# Nanobody design against a DUF493 domain-containing protein

The target was a DUF493 domain-containing protein from Bacteroidota.

Target sequence: METDTTEERLTRLLENQQWPLRYMFKFIVPNRDGNVDKVNQLMPSNGKLSYKHTPNLQYVSITCVAQMHSAEEIVGITSRVVAIPGAMAL

Starting nanobody, numbered sequentially along the chain: QVQLVESGGGLVQAGGSLRLSCAASGRTSSLNIMGWFRQAPGKEREFVAAIVLSIGLTYYADSVKGRFTISRDNAKNTVYLQMNSLKPEDTAVYYCAAGRRLLSILTAVGYDYWGQGTQVTVSS

Structure prediction before any mutation:
């Protein structure tokens, strides 16, 4: 449906899982303006974080593995991260 | 609001090459990403390649890395998938997809607009 948002589609994809589950967040952000710290502040407190720079150091790939309790938690975190200018969610 | 039209599919022998094209029309200024997915009979639609339109950053599925190249023309409304060293396992319907958000860019859920698909058949 043309009116569906990506967030709505992602929520529907995740709703039918058994909860809680281990979820892997993957983001790419521009390596500037404290963006890595901004992403870290949005991650679940019990998440296990890892980082990888692109070869030209312009971007940072951030991976966070955490136990999550609902589709809405996952989509909420993802939506807030992608609101950072230049951020991408994989 | 956006229409995607694929072309370039066909029958090719293993080891051969094909070039797929996807022309976007309509309100294309809202698009941030374009990509290719494929679906073989009895399988789920799978990610193949994507390009972030503003910066040209590309992503590939591991199964096609080194053999396929996604690119765009200077007019920025057409993307291409150059497929080299084709294998029978590459046989599928290939779909062009486009998205307004850079969210879930390696999965179908991240894409708002879809083409009708073009058949690629690789014979052994």
């Amino acid at each position: 449906m043309e009116t569906d948002t990506t967030e709505e589609r992602l929520t529907r994809l995740l709703e039918n899982q058994q909860w809680p589950l281990r979820y892997m967040f993957k983001f790419i952000v521009p390596n500037r303006d404290g963006n890595v710290d901004k992403v870290n502040q949005l991650m679940p407190s019990n998440g296990k974080l890892s980082y990888k720079h692109t070869p030209n150091l312009q971007y940072v790939s951030i991976t966070c593995v955490a136990q999550m309790h609902s589709a809405e938690e996952i989509v909420g975190i993802t939506s807030r991260v992608v609101a950072i200018p230049g951020a991408m969610a994989l | 609001q956006v229409q995607l039209v694929e072309s370039g599919g066909g029958l090719v022998q293993a080891g051969g090459s094909l070039r797929l094209s996807c022309a976007a029309s309509g309100r294309t200024s809202s698009l941030n990403i374009m990509g290719w997915f494929r679906q073989a009979p009895g399988k789920e639609r799978e990610f193949v390649a994507a390009i972030v339109l503003s910066i040209g950053l590309t992503y590939y599925a591991d199964s096609v890395k080194g053999r396929f190249t996604i690119s765009r023309d200077n007019a920025k409304n057409t993307v291409y998938l150059q497929m080299n060293s084709l294998k029978p396992e590459d046989t599928a319907v290939y779909y062009c997809a486009a998205g307004r958000r850079l969210l879930s860019i390696l999965t179908a859920v991240g894409y708002d607009y879809w083409g009708q698909g073009t058949q690629v058949t690789v014979s052994s």

All structures and outcomes here were computed predictions, and none was measured.

## CDR3 beside target A89, L90 and R9

The first mutant was S104→N. In the starting template, binder S104 made a backbone-to-backbone hydrogen bond with target A89. The mutant was predicted to bind far worse. It could not be placed reliably on the target, so its contacts were unknown, but asparagine may have been too large for this spot.

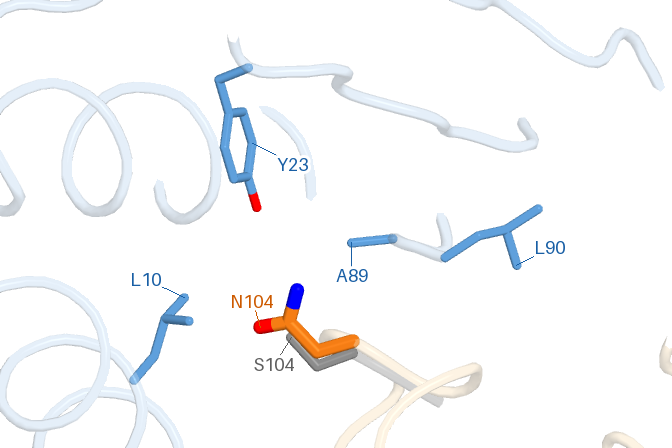
S104→N near target L10, Y23, A89 and L90, with the old side chain gray, the new one orange and the target's residues blue. Throughout, dashed lines are the polar contacts of just the one model drawn; only those that persist from model to model count as bonds in the text.

L106→V shortened a binder side chain that rested against target L90. Predicted affinity went sharply down, and no dependable complex emerged. Valine branches close to the backbone and perhaps could not reach its hydrophobic partner.

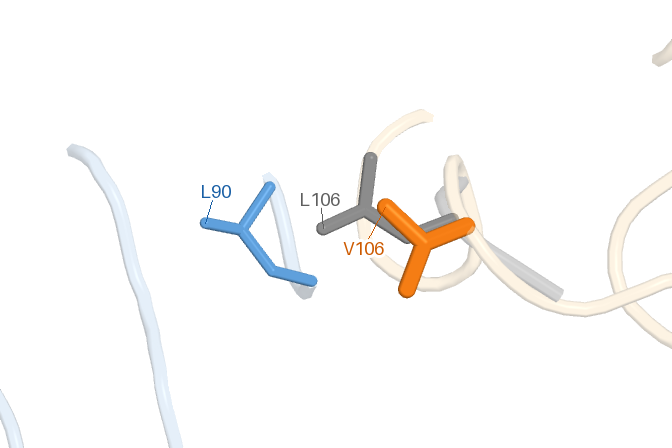
L106→V overlaid on the template's pose, beside target L90.

V109→Q altered a binder residue that lay against target R9 and L10 and hydrogen-bonded to R9 through its backbone. The change appeared to impair modelled binding severely. The binder's placement became uncertain; a long, polar amide was plausibly a poor substitute for a compact nonpolar group beside a leucine.

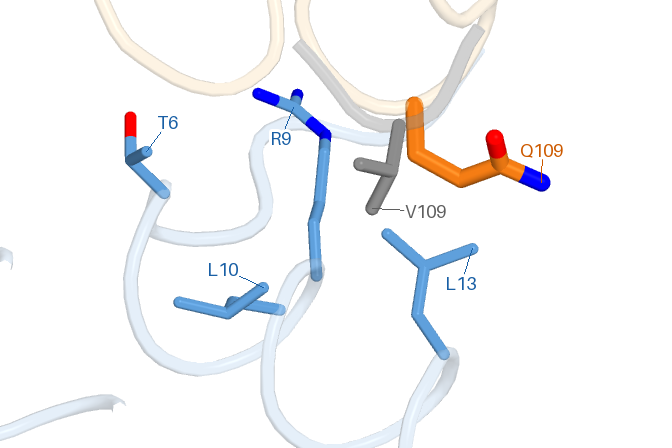
V109→Q with target T6, R9, L10 and L13.

S104→L returned to the serine whose backbone paired with target A89. This mutant was expected to bind worse than the template. Leucine kept the backbone bond and reached target L10, but binder V109 lost its own contact with L10, suggesting that the added bulk displaced a neighbour.

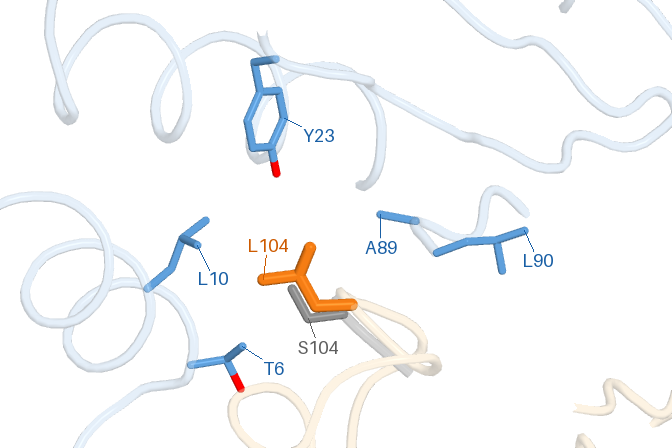
S104→L with target T6, L10, Y23, A89 and L90.

S104→G removed the side chain from that same partner of target A89. Predicted affinity stayed about level, and the template kept serine. The backbone bond survived, so the hydroxyl seemed dispensable. Together, the three substitutions suggested that small size mattered more here than polarity.

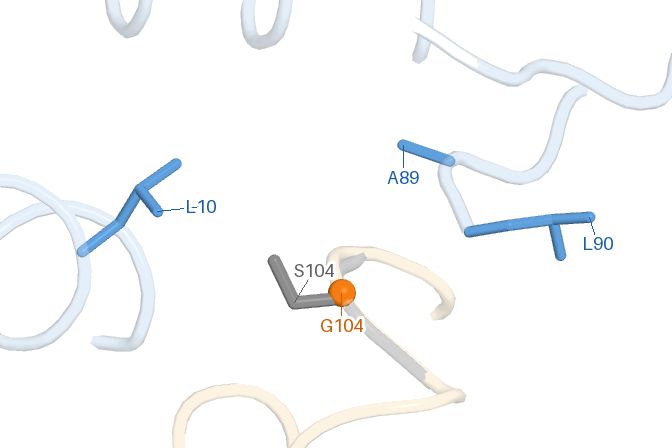
S104→G with target L10, A89 and L90.

L106→F put an aromatic ring in place of the leucine touching target L90. In the prediction, it appeared to weaken binding greatly. There was no trustworthy pose to inspect, but the result, alongside that for valine, implied that hydrophobicity alone was not enough.

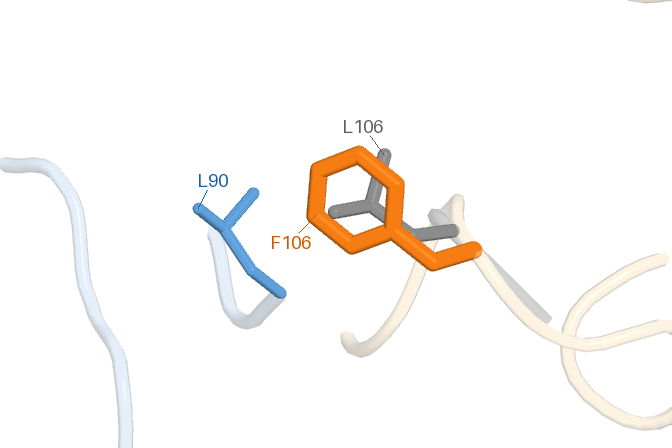
L106→F overlaid on the template's pose, beside target L90.

## CDR2 beside target Y59

I55→L moved the branch point of a binder side chain that leaned on target Y59. The mutant was predicted to bind about equally well and was not adopted. L55 only grazed target Y59 and M88, while the binder's own Y59 exchanged its contact with target L90 for one with M88. This patch apparently tolerated some rearrangement.

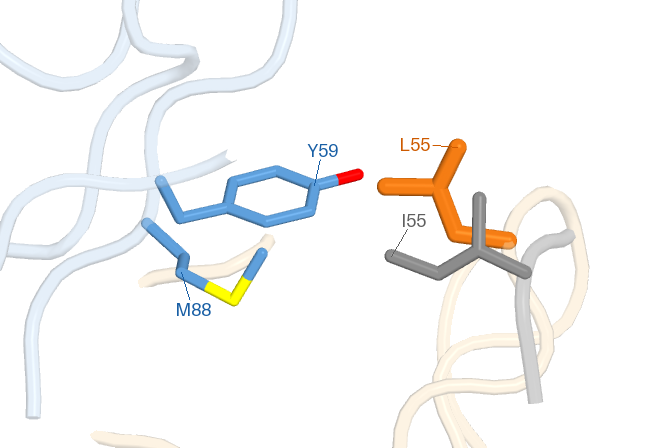
I55→L with target Y59 and M88.

## CDR3 and the charge on target R9

D112→Q neutralized the binder aspartate that formed a salt bridge with target R9. Computed affinity fell steeply. Q112 hydrogen-bonded to target T6 instead, and binder L103 lost contact with target V82. A neutral hydrogen bond probably could not replace the attraction between opposite charges.

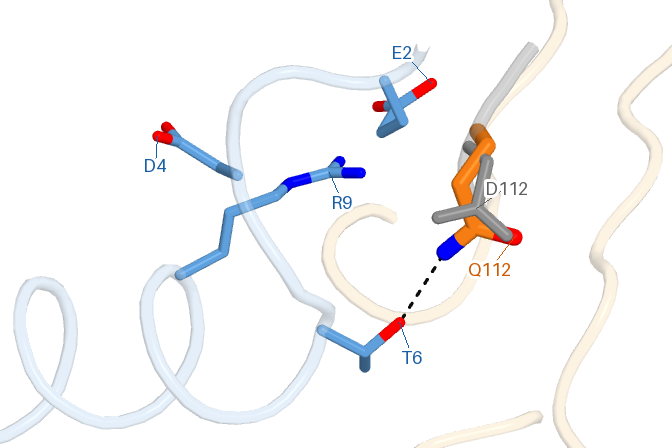
D112→Q with target E2, D4, T6 and R9.

## CDR1

N32→K introduced a positive charge at a binder position with no consistent target contact. The change appeared to improve predicted binding, and this mutant became the template. Lysine made no consistent contact either, so the contacts did not explain the gain. An indirect effect on loop shape or overall charge was possible.

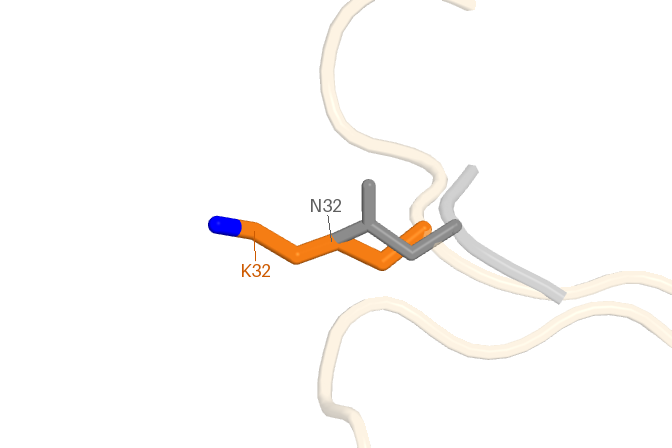
N32→K, with no target residue near enough to be drawn.

## CDR3 between the target's helices and C-terminal tail

L106→F was tried again, now alongside K32, replacing the leucine that met target L90. The mutant was predicted to bind worse than the new template. This time the ring could be seen against L90, while binder Y59 lost its contact with that residue. Leucine's shape seemed to suit the site better than either a shorter or a bulkier group.

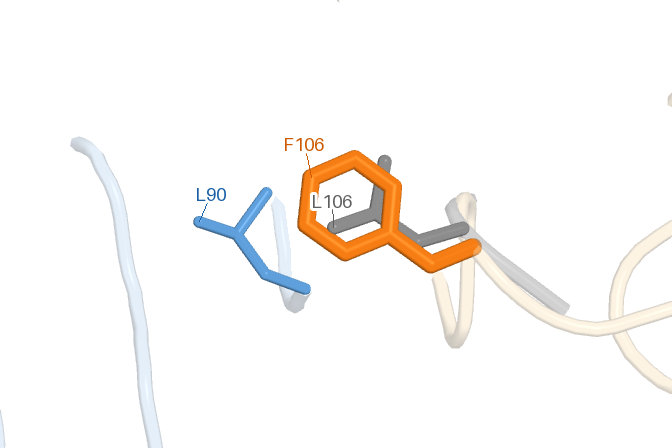
L106→F with target L90.

R101→Y replaced the binder arginine that formed a salt bridge with target E7. Predicted affinity dropped a long way. Tyrosine settled against target T5 and T6, but that packing apparently did not make up for the lost charge pair.

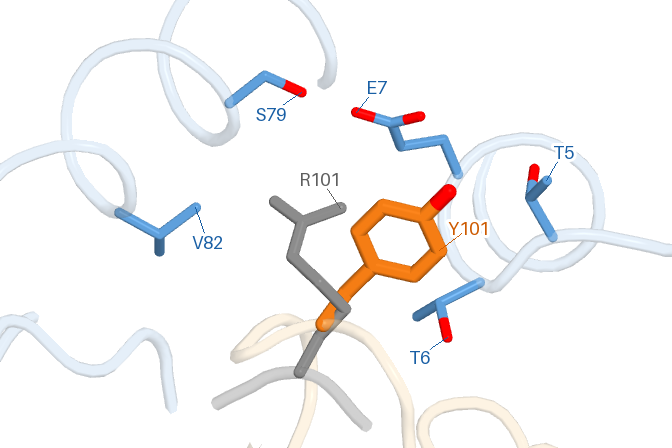
R101→Y with target T5, T6, E7, S79 and V82.

Y111→R changed a binder residue whose backbone hydrogen-bonded to target R9. It appeared to damage modelled binding badly, leaving no reliable arrangement of the two chains. Repulsion from R9 was one possible cause, and loss of a ring that supported the loop was another.

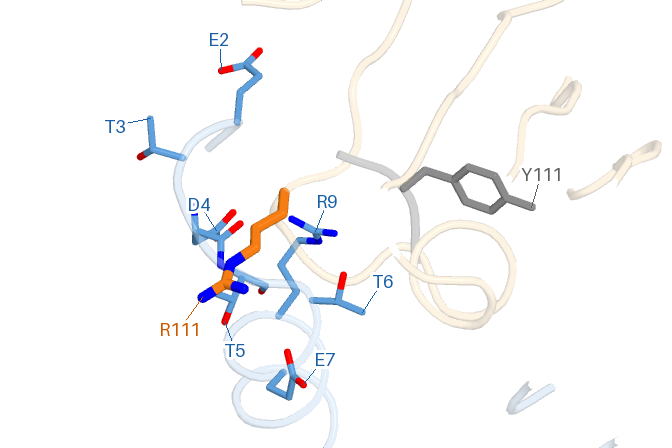
Y111→R overlaid on the template's pose, near target E2 through E7 and R9.

L102→S put a small polar residue where binder leucine touched target M88 and paired its backbone with A89. The mutant was expected to bind about as well as the template, which kept leucine. Serine preserved both interactions. Binder I55 gained contact with target M88, binder I105 packed against target A89, and binder L106 formed a backbone bond with target L90, while binder Y111 lost its bond to target R9. These shifts may have balanced out.

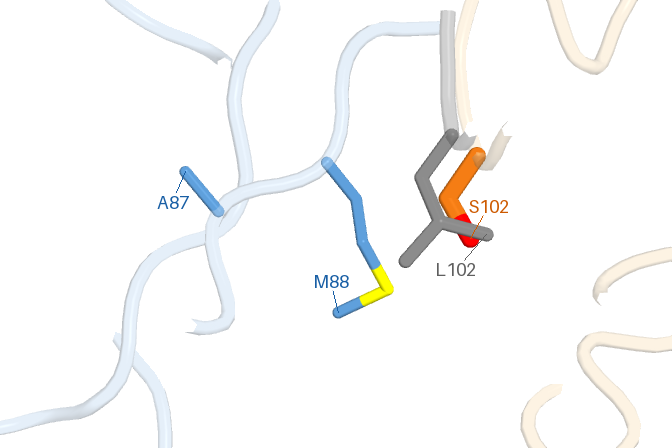
L102→S with target A87 and M88.

L103→Y enlarged the binder side chain nestled among target T6, E7, T78 and V82. Predicted affinity went up, and Y103 joined K32 in the template. Tyrosine retained those contacts, added packing against target S79, and hydrogen-bonded to S79 and the backbone of target V75. Its ring probably filled the space between the helices while its hydroxyl found polar partners. Binder Y111 lost its backbone bond to target R9, apparently an affordable loss.

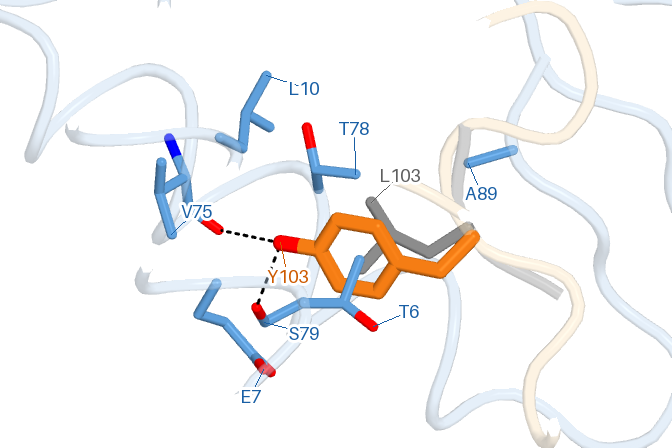
L103→Y with target T6, E7, L10, V75, T78, S79 and A89.

Y111→E placed an acid at a binder position that now only brushed target R9. The change appeared to impair predicted binding heavily, and no credible pose was found. Since both charges had fared badly, repulsion alone was an unlikely explanation. The tyrosine may instead have helped hold CDR3 in shape, a role that its target contacts would not reveal.

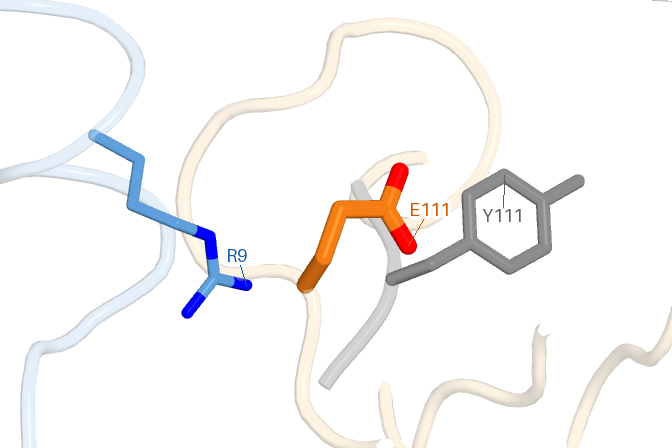
Y111→E overlaid on the template's pose, beside target R9.

R101→N exchanged the binder's salt-bridge partner for target E7 for a short, neutral amide. The mutant was predicted to bind far worse. N101 hydrogen-bonded to target T6, and binder L57 and Y59 gained contacts with target M88 and I28, respectively, but binder S104 lost its backbone bond to target A89. As with tyrosine, the likely problem was the absence of a long, positive side chain reaching E7.

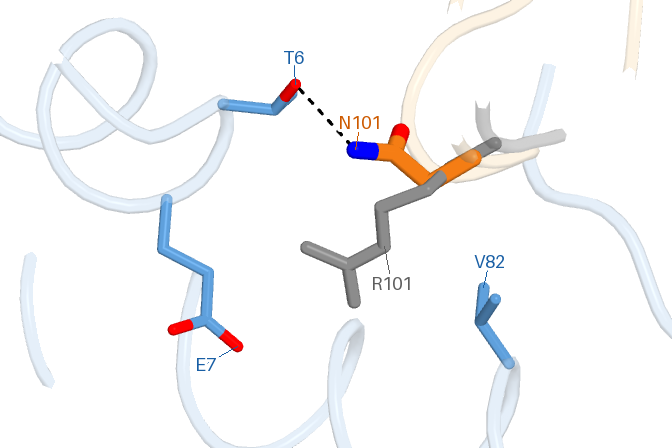
R101→N with target T6, E7 and V82.

## Binder tyrosines beside target L90 and E2

Y59→S removed the binder's CDR2 ring that lay against target L90. Computed affinity was essentially flat, and the template stayed as it was. Serine had no lasting target contact, and binder L57 took over from V52 in touching target M88. The ring's contact seemed to contribute little, or to be readily compensated.

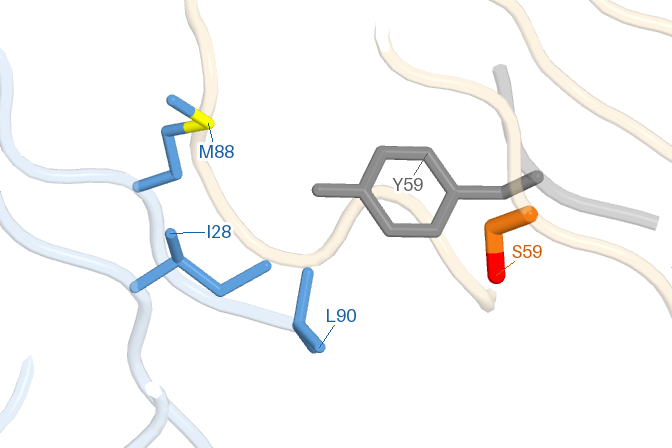
Binder Y59→S with target I28, M88 and L90.

Y113→F removed the hydroxyl from a binder CDR3 residue that touched target E2. It appeared to have little effect on predicted binding and was not carried forward. Phenylalanine made no persistent target contact, which suggested that the E2 interaction was minor.

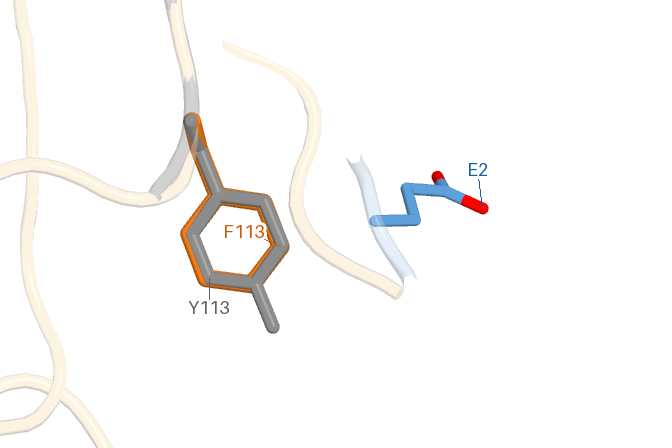
Y113→F with target E2.

## The interface as a whole

The best design carried N32→K + L103→Y. It was predicted to bind far better than the starting nanobody, with a confidently modelled interface.

Final sequence: QVQLVESGGGLVQAGGSLRLSCAASGRTSSLKIMGWFRQAPGKEREFVAAIVLSIGLTYYADSVKGRFTISRDNAKNTVYLQMNSLKPEDTAVYYCAAGRRLYSILTAVGYDYWGQGTQVTVSS

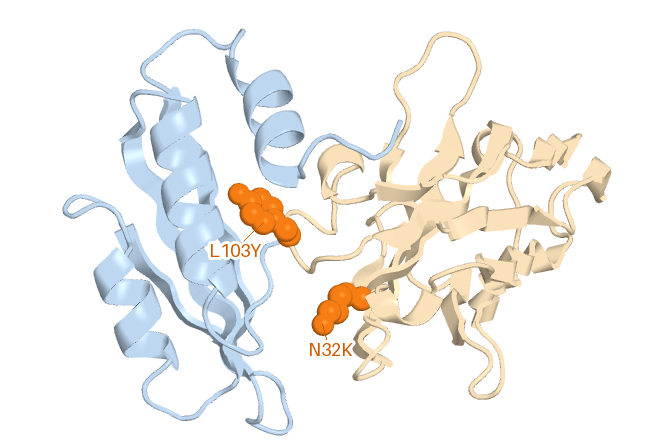
The whole final complex, with the target pale blue, the binder pale orange and the changed side chains, K32 and Y103, as orange spheres.

The predictions favored an interface carried by CDR3, with the backbones of binder residues 102, 104 and 105 bonded to target A89. They favored two charge pairs, binder R101 with target E7 and binder D112 with target R9, and a tyrosine at 103 that could both pack and hydrogen-bond between the helices. The binder also did best with a small residue at 104, leucine at 106 against target L90, valine at 109 against target R9, L10 and L13, and tyrosine at 111. Lysine at 32 helped for reasons that remained unclear.

Binder positions 55, 59, 102 and 113 each tolerated the one substitution tried. The changes to avoid, by these predictions, were neutralizing either salt bridge, enlarging residue 104, resizing L106, making residue 109 long and polar, and trading the ring at 111 for a charge.